User: The target is a tetratricopeptide repeat protein from Pseudoalteromonas, and the binder is a 94-residue minibinder.
Target sequence: MNDLGYALLGEEKNAAAIAAFELNVGAFPGSANGLDSLAEALIADNQLKRAKAILKQAMLLDPNLESAKKQLASLETPVSTKNSL
Starting binder sequence: MSKLDKKIKILKKLFKEFAKLFKNSPNDVDAMSRVLSKVLIAILAIIEDFGGDEELFVDILKTLAKGLKGDAKTLKKAMKKAIKIIKKAKKKKQ

The predicted pose of the binder on its target:
Amino acid sequence: MNDLGYALLGEEKNAAAIAAFELNVGAFPGSANGLDSLAEALIADNQLKRAKAILKQAMLLDPNLESAKKQLASLETPVSTKNSL
Amino acid sequence: MSKLDKKIKILKKLFKEFAKLFKNSPNDVDAMSRVLSKVLIAILAIIEDFGGDEELFVDILKTLAKGLKGDAKTLKKAMKKAIKIIKKAKKKKQ
């Protein structure tokens, strides 16, 4: 199941990869790994707000999923805001 | 019966099988995963007849994913809609 989504990402067919991962998450809503894969595709497609929400769901299902933890941290890390100088 | 019509018949059979699993045994991960993989293979075989049309592929998968958010009746309606999408694309090809 996830193999198709990753193959589509490798071909830069992001919309198709997202659709494949969304189908997998719909069939297996308790899979933290499924949510993590969907978030990866959303990040590749620059849908960062959706990706954050999905990664938070993945962390609720499996707090020890290191890939989701790292991706969420990188998306929530504040950009160094230097006020206009 | 055309090759595409045979592929559509196969997909309909797999849709029935998956809908039964979704309704009756959604926690049987092995069975659910196996039949879902067969559904995807059948969809890809259909998409091949349309030149690998990515928009058609995405439209079918999004329709099914929306159906999976509901109960088994909602999923069956989404499956019928997916077949309608394919048949509409078949008419345009002719």
């Amino acid at each position: 199941m996830n193999d198709l989504g990753y193959a589509l990402l490798g071909e830069e067919k992001n919309a198709a990869a997202i659709a494949a991962f969304e189908l997998n998450v719909g069939a297996f809503p308790g899979s933290a790994n499924g949510l993590d894969s969907l978030a990866e595709a959303l990040i590749a497609d620059n849908q960062l707000k959706r990706a954050k929400a999905i990664l938070k769901q993945a962390m609720l299902l499996d707090p020890n999923l290191e890939s989701a933890k790292k991706q969420l941290a990188s998306l929530e890390t504040p950009v160094s805001t230097k006020n206009s100088l | 019966m055309s090759k595409l019509d045979k592929k559509i018949k196969i997909l309909k059979k797999l849709f029935k099988e998956f809908a039964k699993l979704f309704k009756n045994s959604p926690n049987d991960v092995d069975a659910m995963s196996r039949v879902l993989s067969k559904v995807l293979i059948a969809i890809l075989a259909i998409i091949e007849d349309f030149g690998g049309d990515e928009e058609l592929f995405v439209d079918i998968l999004k329709t099914l994913a929306k159906g999976l958010k509901g109960d088994a009746k909602t999923l069956k309606k989404a499956m019928k809609k997916a077949i309608k999408i394919i048949k509409k694309a078949k008419k345009k090809k002719q």
Everything we say about structure and binding is what a structure prediction model expects, not a measurement, and real binding may differ. The first step pairs Val29Leu, on the binder's helix 2, with Leu61Phe, on its helix 3. What do they do?

Reply: In the starting design, Val29 only grazes the target's Phe28, while Leu61 rests against the target's Ala19 and Ala20. Together the substitutions are predicted to weaken binding, so the baseline stays as it is. Leu29 now sits firmly against Phe28, and Phe61 keeps both alanines while reaching the target's Leu4 and Leu23. More contact doesn't mean a better prediction here; perhaps the bulky ring fits poorly beside small alanines.

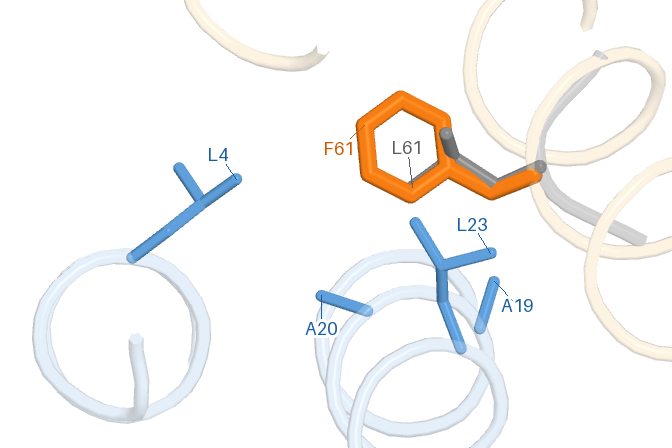
Leu61Phe in close-up, with the old side chain gray, the new one orange and the target's Leu4, Ala19, Ala20 and Leu23 blue. These views use one predicted model apiece and draw its polar contacts as dashes; the text counts only contacts that most of the models share.

User: Next, Ser37Ala on helix 2 and Glu54Asp on helix 3. The second keeps the negative charge, so does it matter?

Reply: Ser37 has only a marginal contact with the target's Met1. Glu54 lies against the target's Lys13 and Ala16. The pair is predicted to weaken binding strongly, and the baseline is kept. Asp54 forms a salt bridge with Lys13 but no longer reaches Ala16, and Ala37 has no lasting contact. The shorter acid may simply cover less of the target, though the two substitutions aren't separated.

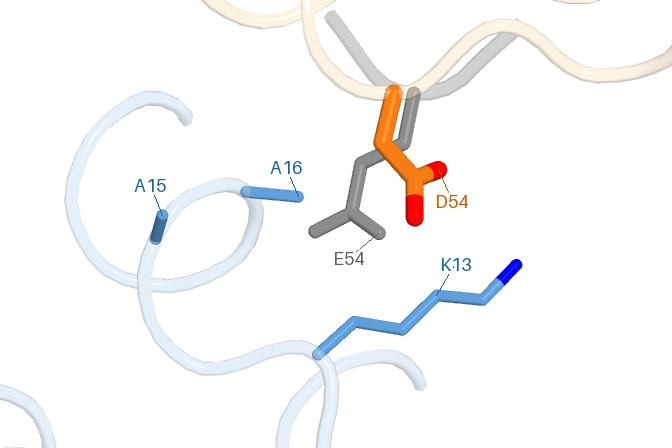
Glu54Asp in close-up, with the target's Lys13, Ala15 and Ala16.

User: What about two neighbors on helix 3, Phe57Gln and Val58Glu?

Reply: Phe57 sits against the target's Leu8 and Ala16, and Val58 against its Ala15, Ala16 and Ala19. Exchanging both is predicted to be very harmful, so neither is carried forward. The model doesn't place the new side chains reliably, which leaves no new contacts to interpret. A likely reason is that a polar and a charged group replace greasy ones against a mostly nonpolar surface.

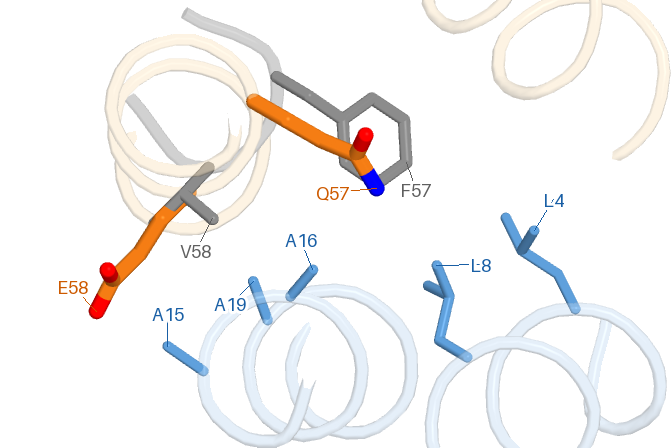
Phe57Gln and Val58Glu in close-up, with the target's Leu4, Leu8, Ala15, Ala16 and Ala19.

User: Then consider Met32Gln on helix 2 with Leu61Met on helix 3.

Reply: Met32 covers the target's Phe28, and Leu61 touches Ala19 and Ala20. This step is predicted to weaken binding by a wide margin; the baseline is unchanged. Yet Gln32 still lies on Phe28, and Met61 keeps both alanines and adds the target's Leu23. The contacts don't explain the size of the loss. Methionine's greater flexibility may cost something at position 61, but Gln32 could share the blame.

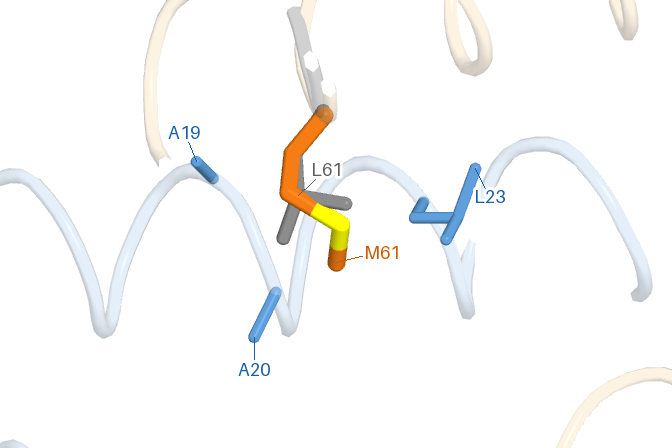
Leu61Met in close-up, with the target's Ala19, Ala20 and Leu23.

User: Now Glu54Phe and Leu68Asp, both on helix 3. One adds an aromatic ring, the other a charge.

Reply: Glu54 borders Lys13 and Ala16, while Leu68 nestles against the target's Leu23, Gly26 and Ala27. The combination is predicted to be severely harmful and is dropped. Neither new side chain has a trustworthy position in the model. Plausibly, Phe54 gives up the negative charge near Lys13 and Asp68 puts a charge where a nonpolar group sat, but the step can't say which hurts more.

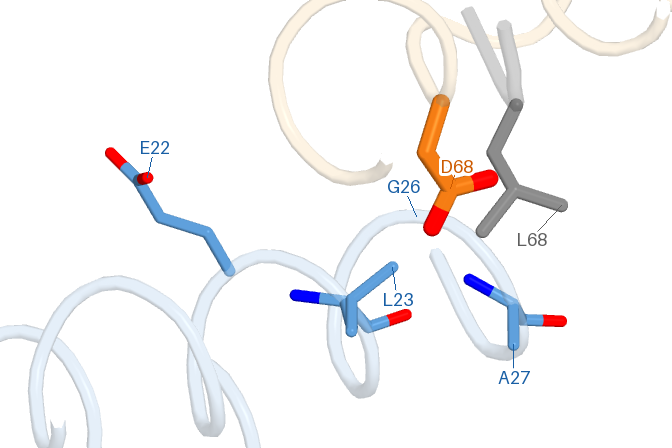
Leu68Asp in close-up, with the target's Glu22, Leu23, Gly26 and Ala27.

User: How about Gly51Asp, in a loop, together with Leu61Ile on helix 3?

Reply: Gly51 is away from the target; Leu61 has its usual place against Ala19 and Ala20. The outcome is a large predicted loss of binding, and the baseline stands. Asp51 still makes no lasting contact. Ile61 holds Ala19 and gains Leu23 but lets go of Ala20. The branched side chain may fit this spot less well, although an effect of Asp51 on the binder's own loop can't be excluded.

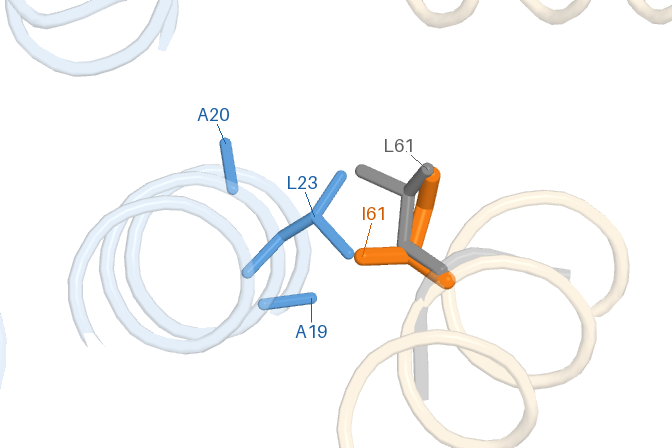
Leu61Ile in close-up, with the target's Ala19, Ala20 and Leu23.

User: And Ser33Leu on helix 2 with Leu61Val on helix 3?

Reply: Ser33 just brushes Phe28, and Leu61 covers Ala19 and Ala20. Together these are predicted to weaken binding greatly, so the baseline remains. Leu33 settles against the target's Met1 and Phe28, and Glu54 gains a hydrogen bond to the backbone of Ala15. Val61 touches Ala19 and Leu23 but not Ala20. The smaller side chain at 61 may leave a gap that the gains elsewhere don't offset.

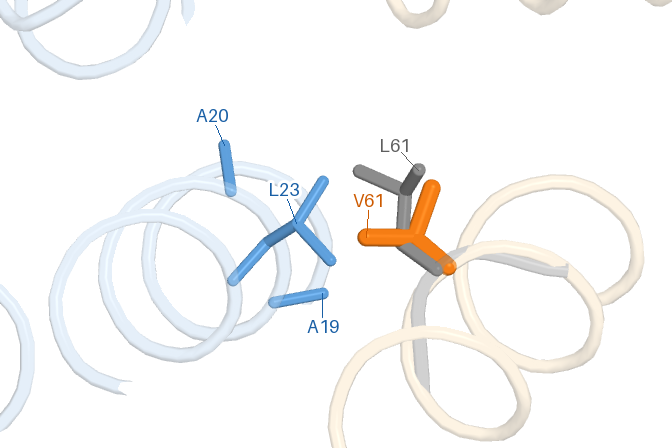
Leu61Val in close-up, with the target's Ala19, Ala20 and Leu23.

User: The next step swaps a greasy residue for a polar one: Leu40Gln on helix 2, plus Lys62Arg on helix 3.

Reply: Leu40 lies against the target's Met1, Leu4 and Leu23, and Lys62 is only loosely near its Ala19 and Glu22. This pair is predicted to strengthen binding, and both substitutions join the baseline. Gln40 keeps Leu4 and Leu23, and its side chain hydrogen-bonds to Asn24 and to the backbone of Ala20. Arg62 forms a salt bridge with Glu22. Polar partners at both places probably help, but the credit can't be divided.

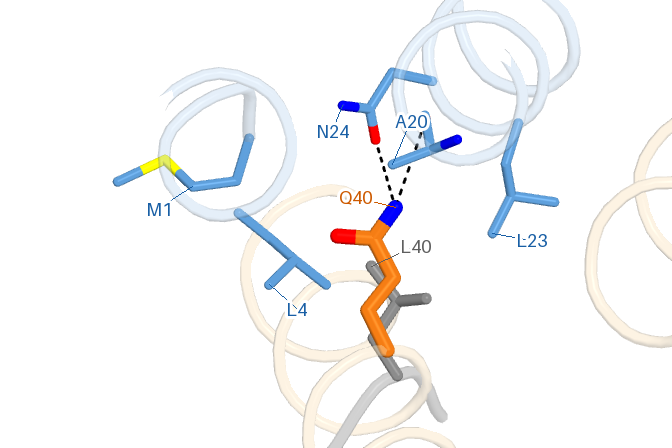
Leu40Gln in close-up, with the target's Met1, Leu4, Ala20, Leu23 and Asn24.

User: On that updated baseline, try Phe18Trp on helix 1 and Ala65Arg on helix 3.

Reply: Phe18 sits at the fringe, near the target's Ala27, and Ala65 rests against Leu23. The two are predicted to be helpful together, and both are carried forward. Trp18 is still peripheral, now near Leu23, while Arg65 lies along Glu22. Some contacts made by Val58 and Leu68 disappear. Opposite charges at Arg65 and Glu22 offer a likely reason, though Trp18 may contribute too.

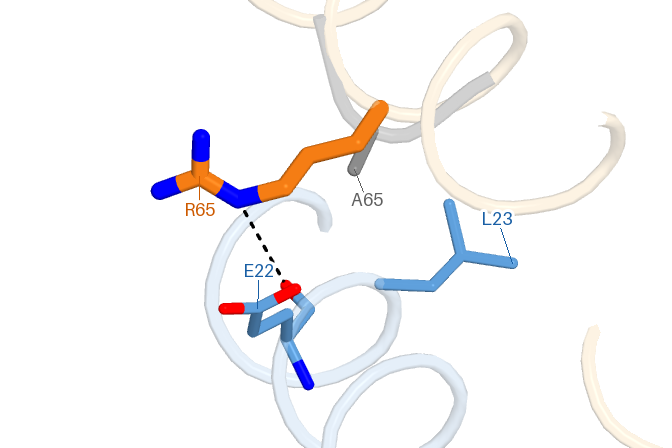
Ala65Arg in close-up, with the target's Glu22 and Leu23.

User: Suppose methionine goes in twice on helix 3: Glu54Met and Arg65Met.

Reply: In the current baseline Glu54 borders Lys13 and Ala16, and its side chain hydrogen-bonds to the backbones of Ala15 and Ala16. Arg65 lies along Glu22. The double substitution is predicted to weaken binding, so it isn't kept. Met54 retains only Lys13, and Met65 turns to Leu23. Losing a charged side chain near an oppositely charged residue, at both positions, could account for this.

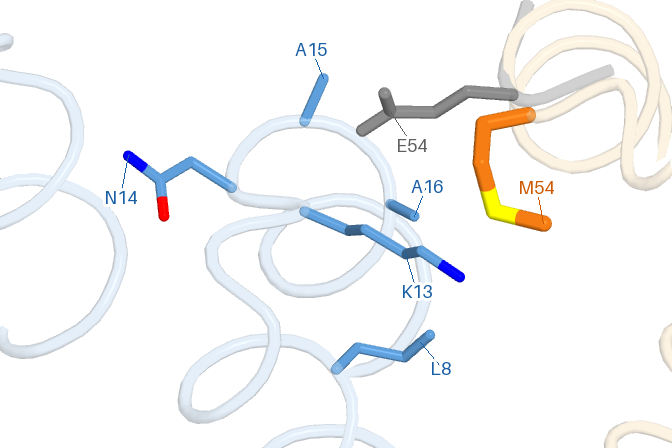
Glu54Met in close-up, with the target's Leu8, Lys13, Asn14, Ala15 and Ala16.

User: What do Lys23Glu, on helix 1, and Met32Lys, on helix 2, do?

Reply: Lys23 makes no lasting contact with the target, and Met32 covers Phe28. The pair is predicted to be harmless, with binding about the same; the baseline isn't changed. Glu23 stays clear of the target, and Lys32 still lies on Phe28. The long, partly greasy stem of lysine may stand in for methionine there.

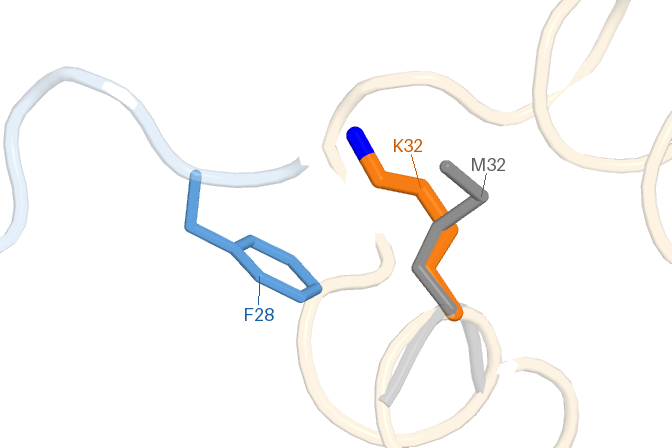
Met32Lys in close-up, with the target's Phe28.

User: Consider two helix 2 positions with little or no target contact, Ile41Lys and Ile47Phe.

Reply: Ile41 is at most close to Leu4, and Ile47 touches nothing on the target. Even so, the step is predicted to be badly harmful, and the baseline holds. Neither new residue meets the target. Elsewhere, Leu36 and Gln40 lose their contacts with Asn24, while Leu36, Leu44 and Phe57 gain others. The direct contacts don't explain the drop; these isoleucines may instead support the binder's own fold.

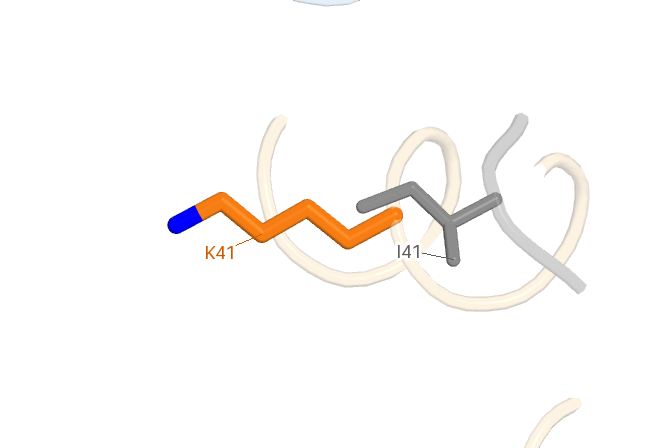
Ile41Lys in close-up, where no target residue is close enough to be drawn.

User: Next come Ser33Asp on helix 2 and Phe57Tyr on helix 3.

Reply: Ser33 now sits against Met1 and Phe28, and Phe57 against Leu8 and Ala16. The prediction is weaker binding, so both are set aside. Asp33 loosens its hold on Met1 and Phe28, while Tyr57 keeps the same neighbors as phenylalanine. Gln40 also loses its hydrogen bond to the backbone of Ala20. A charge beside nonpolar residues is one plausible cause, and tyrosine's added hydroxyl is another.

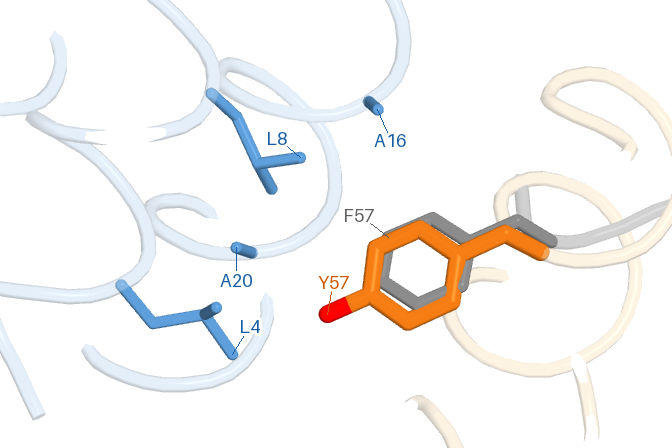
Phe57Tyr in close-up, with the target's Leu4, Leu8, Ala16 and Ala20.

User: Would smaller greasy residues work on helix 3, with Phe57Ile and Leu61Val?

Reply: Phe57 occupies the Leu8 and Ala16 site, and Leu61 the Ala19 and Ala20 site. Changing both is predicted to weaken binding heavily; the baseline is retained. Ile57 keeps Leu8 and Ala16, but Val61 trades Ala20 for Leu23. Gln40 loses its contact with Leu23 and its hydrogen bond to Asn24, and Val58 loses Ala19. Reduced side-chain bulk may let the interface shift, despite a few new contacts.

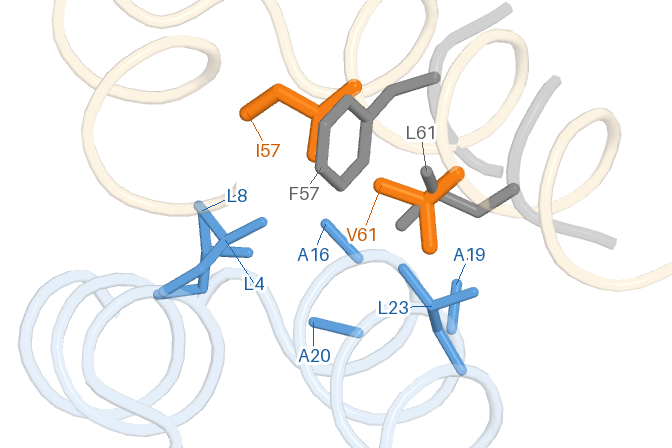
Phe57Ile and Leu61Val in close-up, with the target's Leu4, Leu8, Ala16, Ala19, Ala20 and Leu23.

User: Now Gln40Asn on helix 2 and Arg62Glu on helix 3, one a change of length and the other of charge.

Reply: Gln40 rests on Leu23 and hydrogen-bonds to Asn24 and the backbone of Ala20. Arg62 has its salt bridge with Glu22, though the target's Arg50, of like charge, is also close. The step is predicted to be strongly harmful and is rejected. Asn40 touches only Leu4, without those hydrogen bonds, and Glu62 faces Glu22 with the same charge. Shorter reach and charge repulsion are both likely factors.

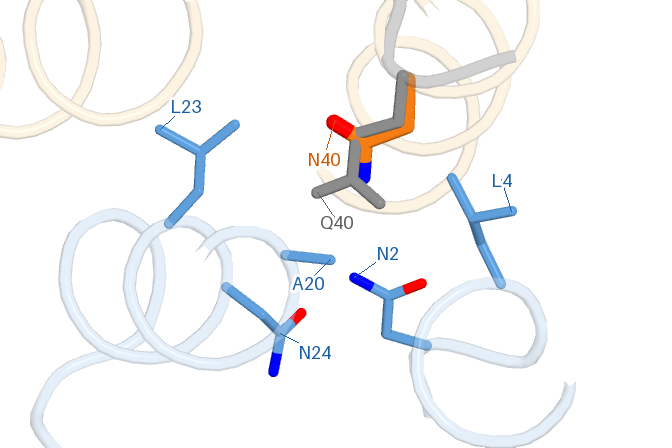
Gln40Asn in close-up, with the target's Asn2, Leu4, Ala20, Leu23 and Asn24.

User: Phe57Tyr comes up again, this time with Leu61Met, both on helix 3.

Reply: The old residues sit against Leu8 and Ala16, and against Ala19 and Ala20, respectively. Binding is again predicted to weaken, and the baseline is left alone. Tyr57 keeps Ala16 but not Leu8; Met61 keeps Ala19 but not Ala20. The added polarity at 57 and the changed shape at 61 may each loosen the fit.

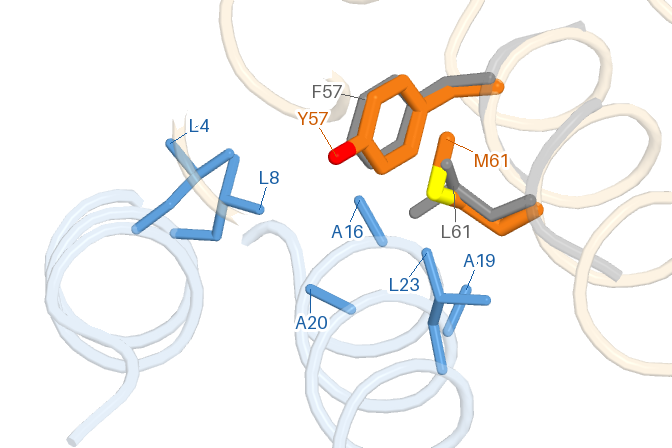
Phe57Tyr and Leu61Met in close-up, with the target's Leu4, Leu8, Ala16, Ala19, Ala20 and Leu23.

User: What of Glu54Asn and Leu68Ser, again on helix 3?

Reply: Glu54 borders Lys13 and Ala16 and hydrogen-bonds to the backbones of Ala15 and Ala16, while Leu68 covers Gly26 and Ala27. A large loss of binding is predicted, and neither substitution is adopted. Asn54 holds on to Lys13 alone, and Ser68 has just a faint contact with Leu23. The missing negative charge and the small polar serine both plausibly hurt.

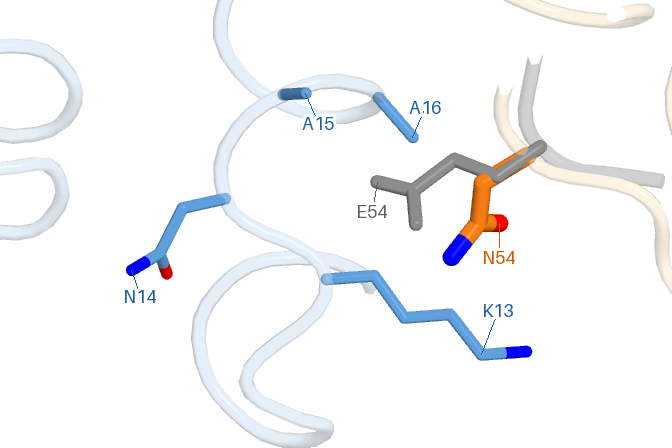
Glu54Asn in close-up, with the target's Lys13, Asn14, Ala15 and Ala16.

User: And Val58Ser with Arg65His on the same helix?

Reply: Val58 lies against Ala15 and Ala19, and Arg65 along Glu22. This step is predicted to be very harmful, so the baseline persists. Ser58 is only loosely near the alanines. His65 touches Glu22 and Leu23, and Glu54 loses its hydrogen bonds to the target's backbone. Serine is smaller and more polar than valine, which probably suits the alanine surface less, but His65 isn't cleared.

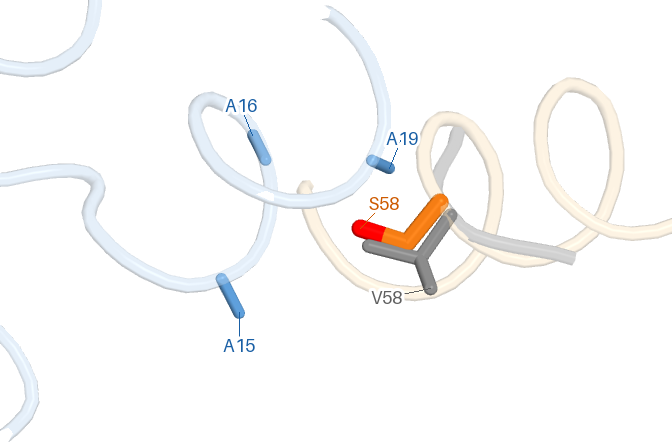
Val58Ser in close-up, with the target's Ala15, Ala16 and Ala19.

User: Then Leu64Asp and Arg65Asn, side by side on helix 3?

Reply: Leu64 is at the margin near Leu23, and Arg65 lies along Glu22. Together they are predicted to weaken binding markedly, and the baseline doesn't move. Asp64 remains marginal, Asn65 shifts to Leu23, and Leu68 loses Ala27. Removing the positive charge near Glu22 while adding a negative one next door is a reasonable explanation.

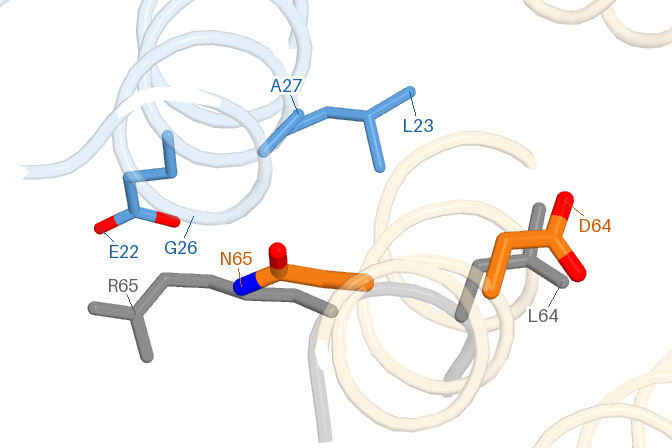
Leu64Asp and Arg65Asn in close-up, with the target's Glu22, Leu23, Gly26 and Ala27.

User: Which design is best overall?

Reply: It is the baseline carrying Leu40Gln, Lys62Arg, Phe18Trp and Ala65Arg, predicted to bind better than the starting design.
Best binder sequence: MSKLDKKIKILKKLFKEWAKLFKNSPNDVDAMSRVLSKVQIAILAIIEDFGGDEELFVDILRTLRKGLKGDAKTLKKAMKKAIKIIKKAKKKKQ

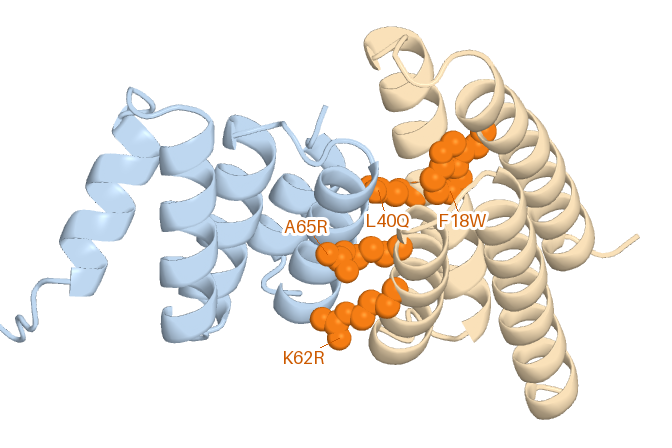
The whole final complex, with the target pale blue, the binder pale orange and the side chains that differ from the start as orange spheres.

User: So what does this target want from a binder?

Reply: The predictions favor a greasy stripe on helix 3 with polar and charged residues around it. Phe57, Val58, Leu61 and Leu68 form the stripe, against Leu8, the alanines from Ala15 to Ala20, Gly26 and Ala27. Keep leucine at 61: phenylalanine, methionine, isoleucine and valine all appear in weaker designs, though always beside another substitution. Phenylalanine looks best at 57, where even tyrosine accompanies a loss. Avoid polar or charged replacements at 58 and 68.

Around the stripe, match charge and length. Glutamate suits position 54, near Lys13; even aspartate, which keeps the charge, comes with a large loss. Arginine at 62 and 65 suits Glu22, and glutamine at 40 can hydrogen-bond where the shorter asparagine doesn't. On helix 2, position 32 seems more tolerant, since lysine in place of methionine over Phe28 does no predicted harm, though glutamine there accompanies a loss. Be careful, too, with residues away from the target, such as Ile41 and Ile47. Because substitutions arrive in pairs, these are leanings to test one at a time, not settled rules.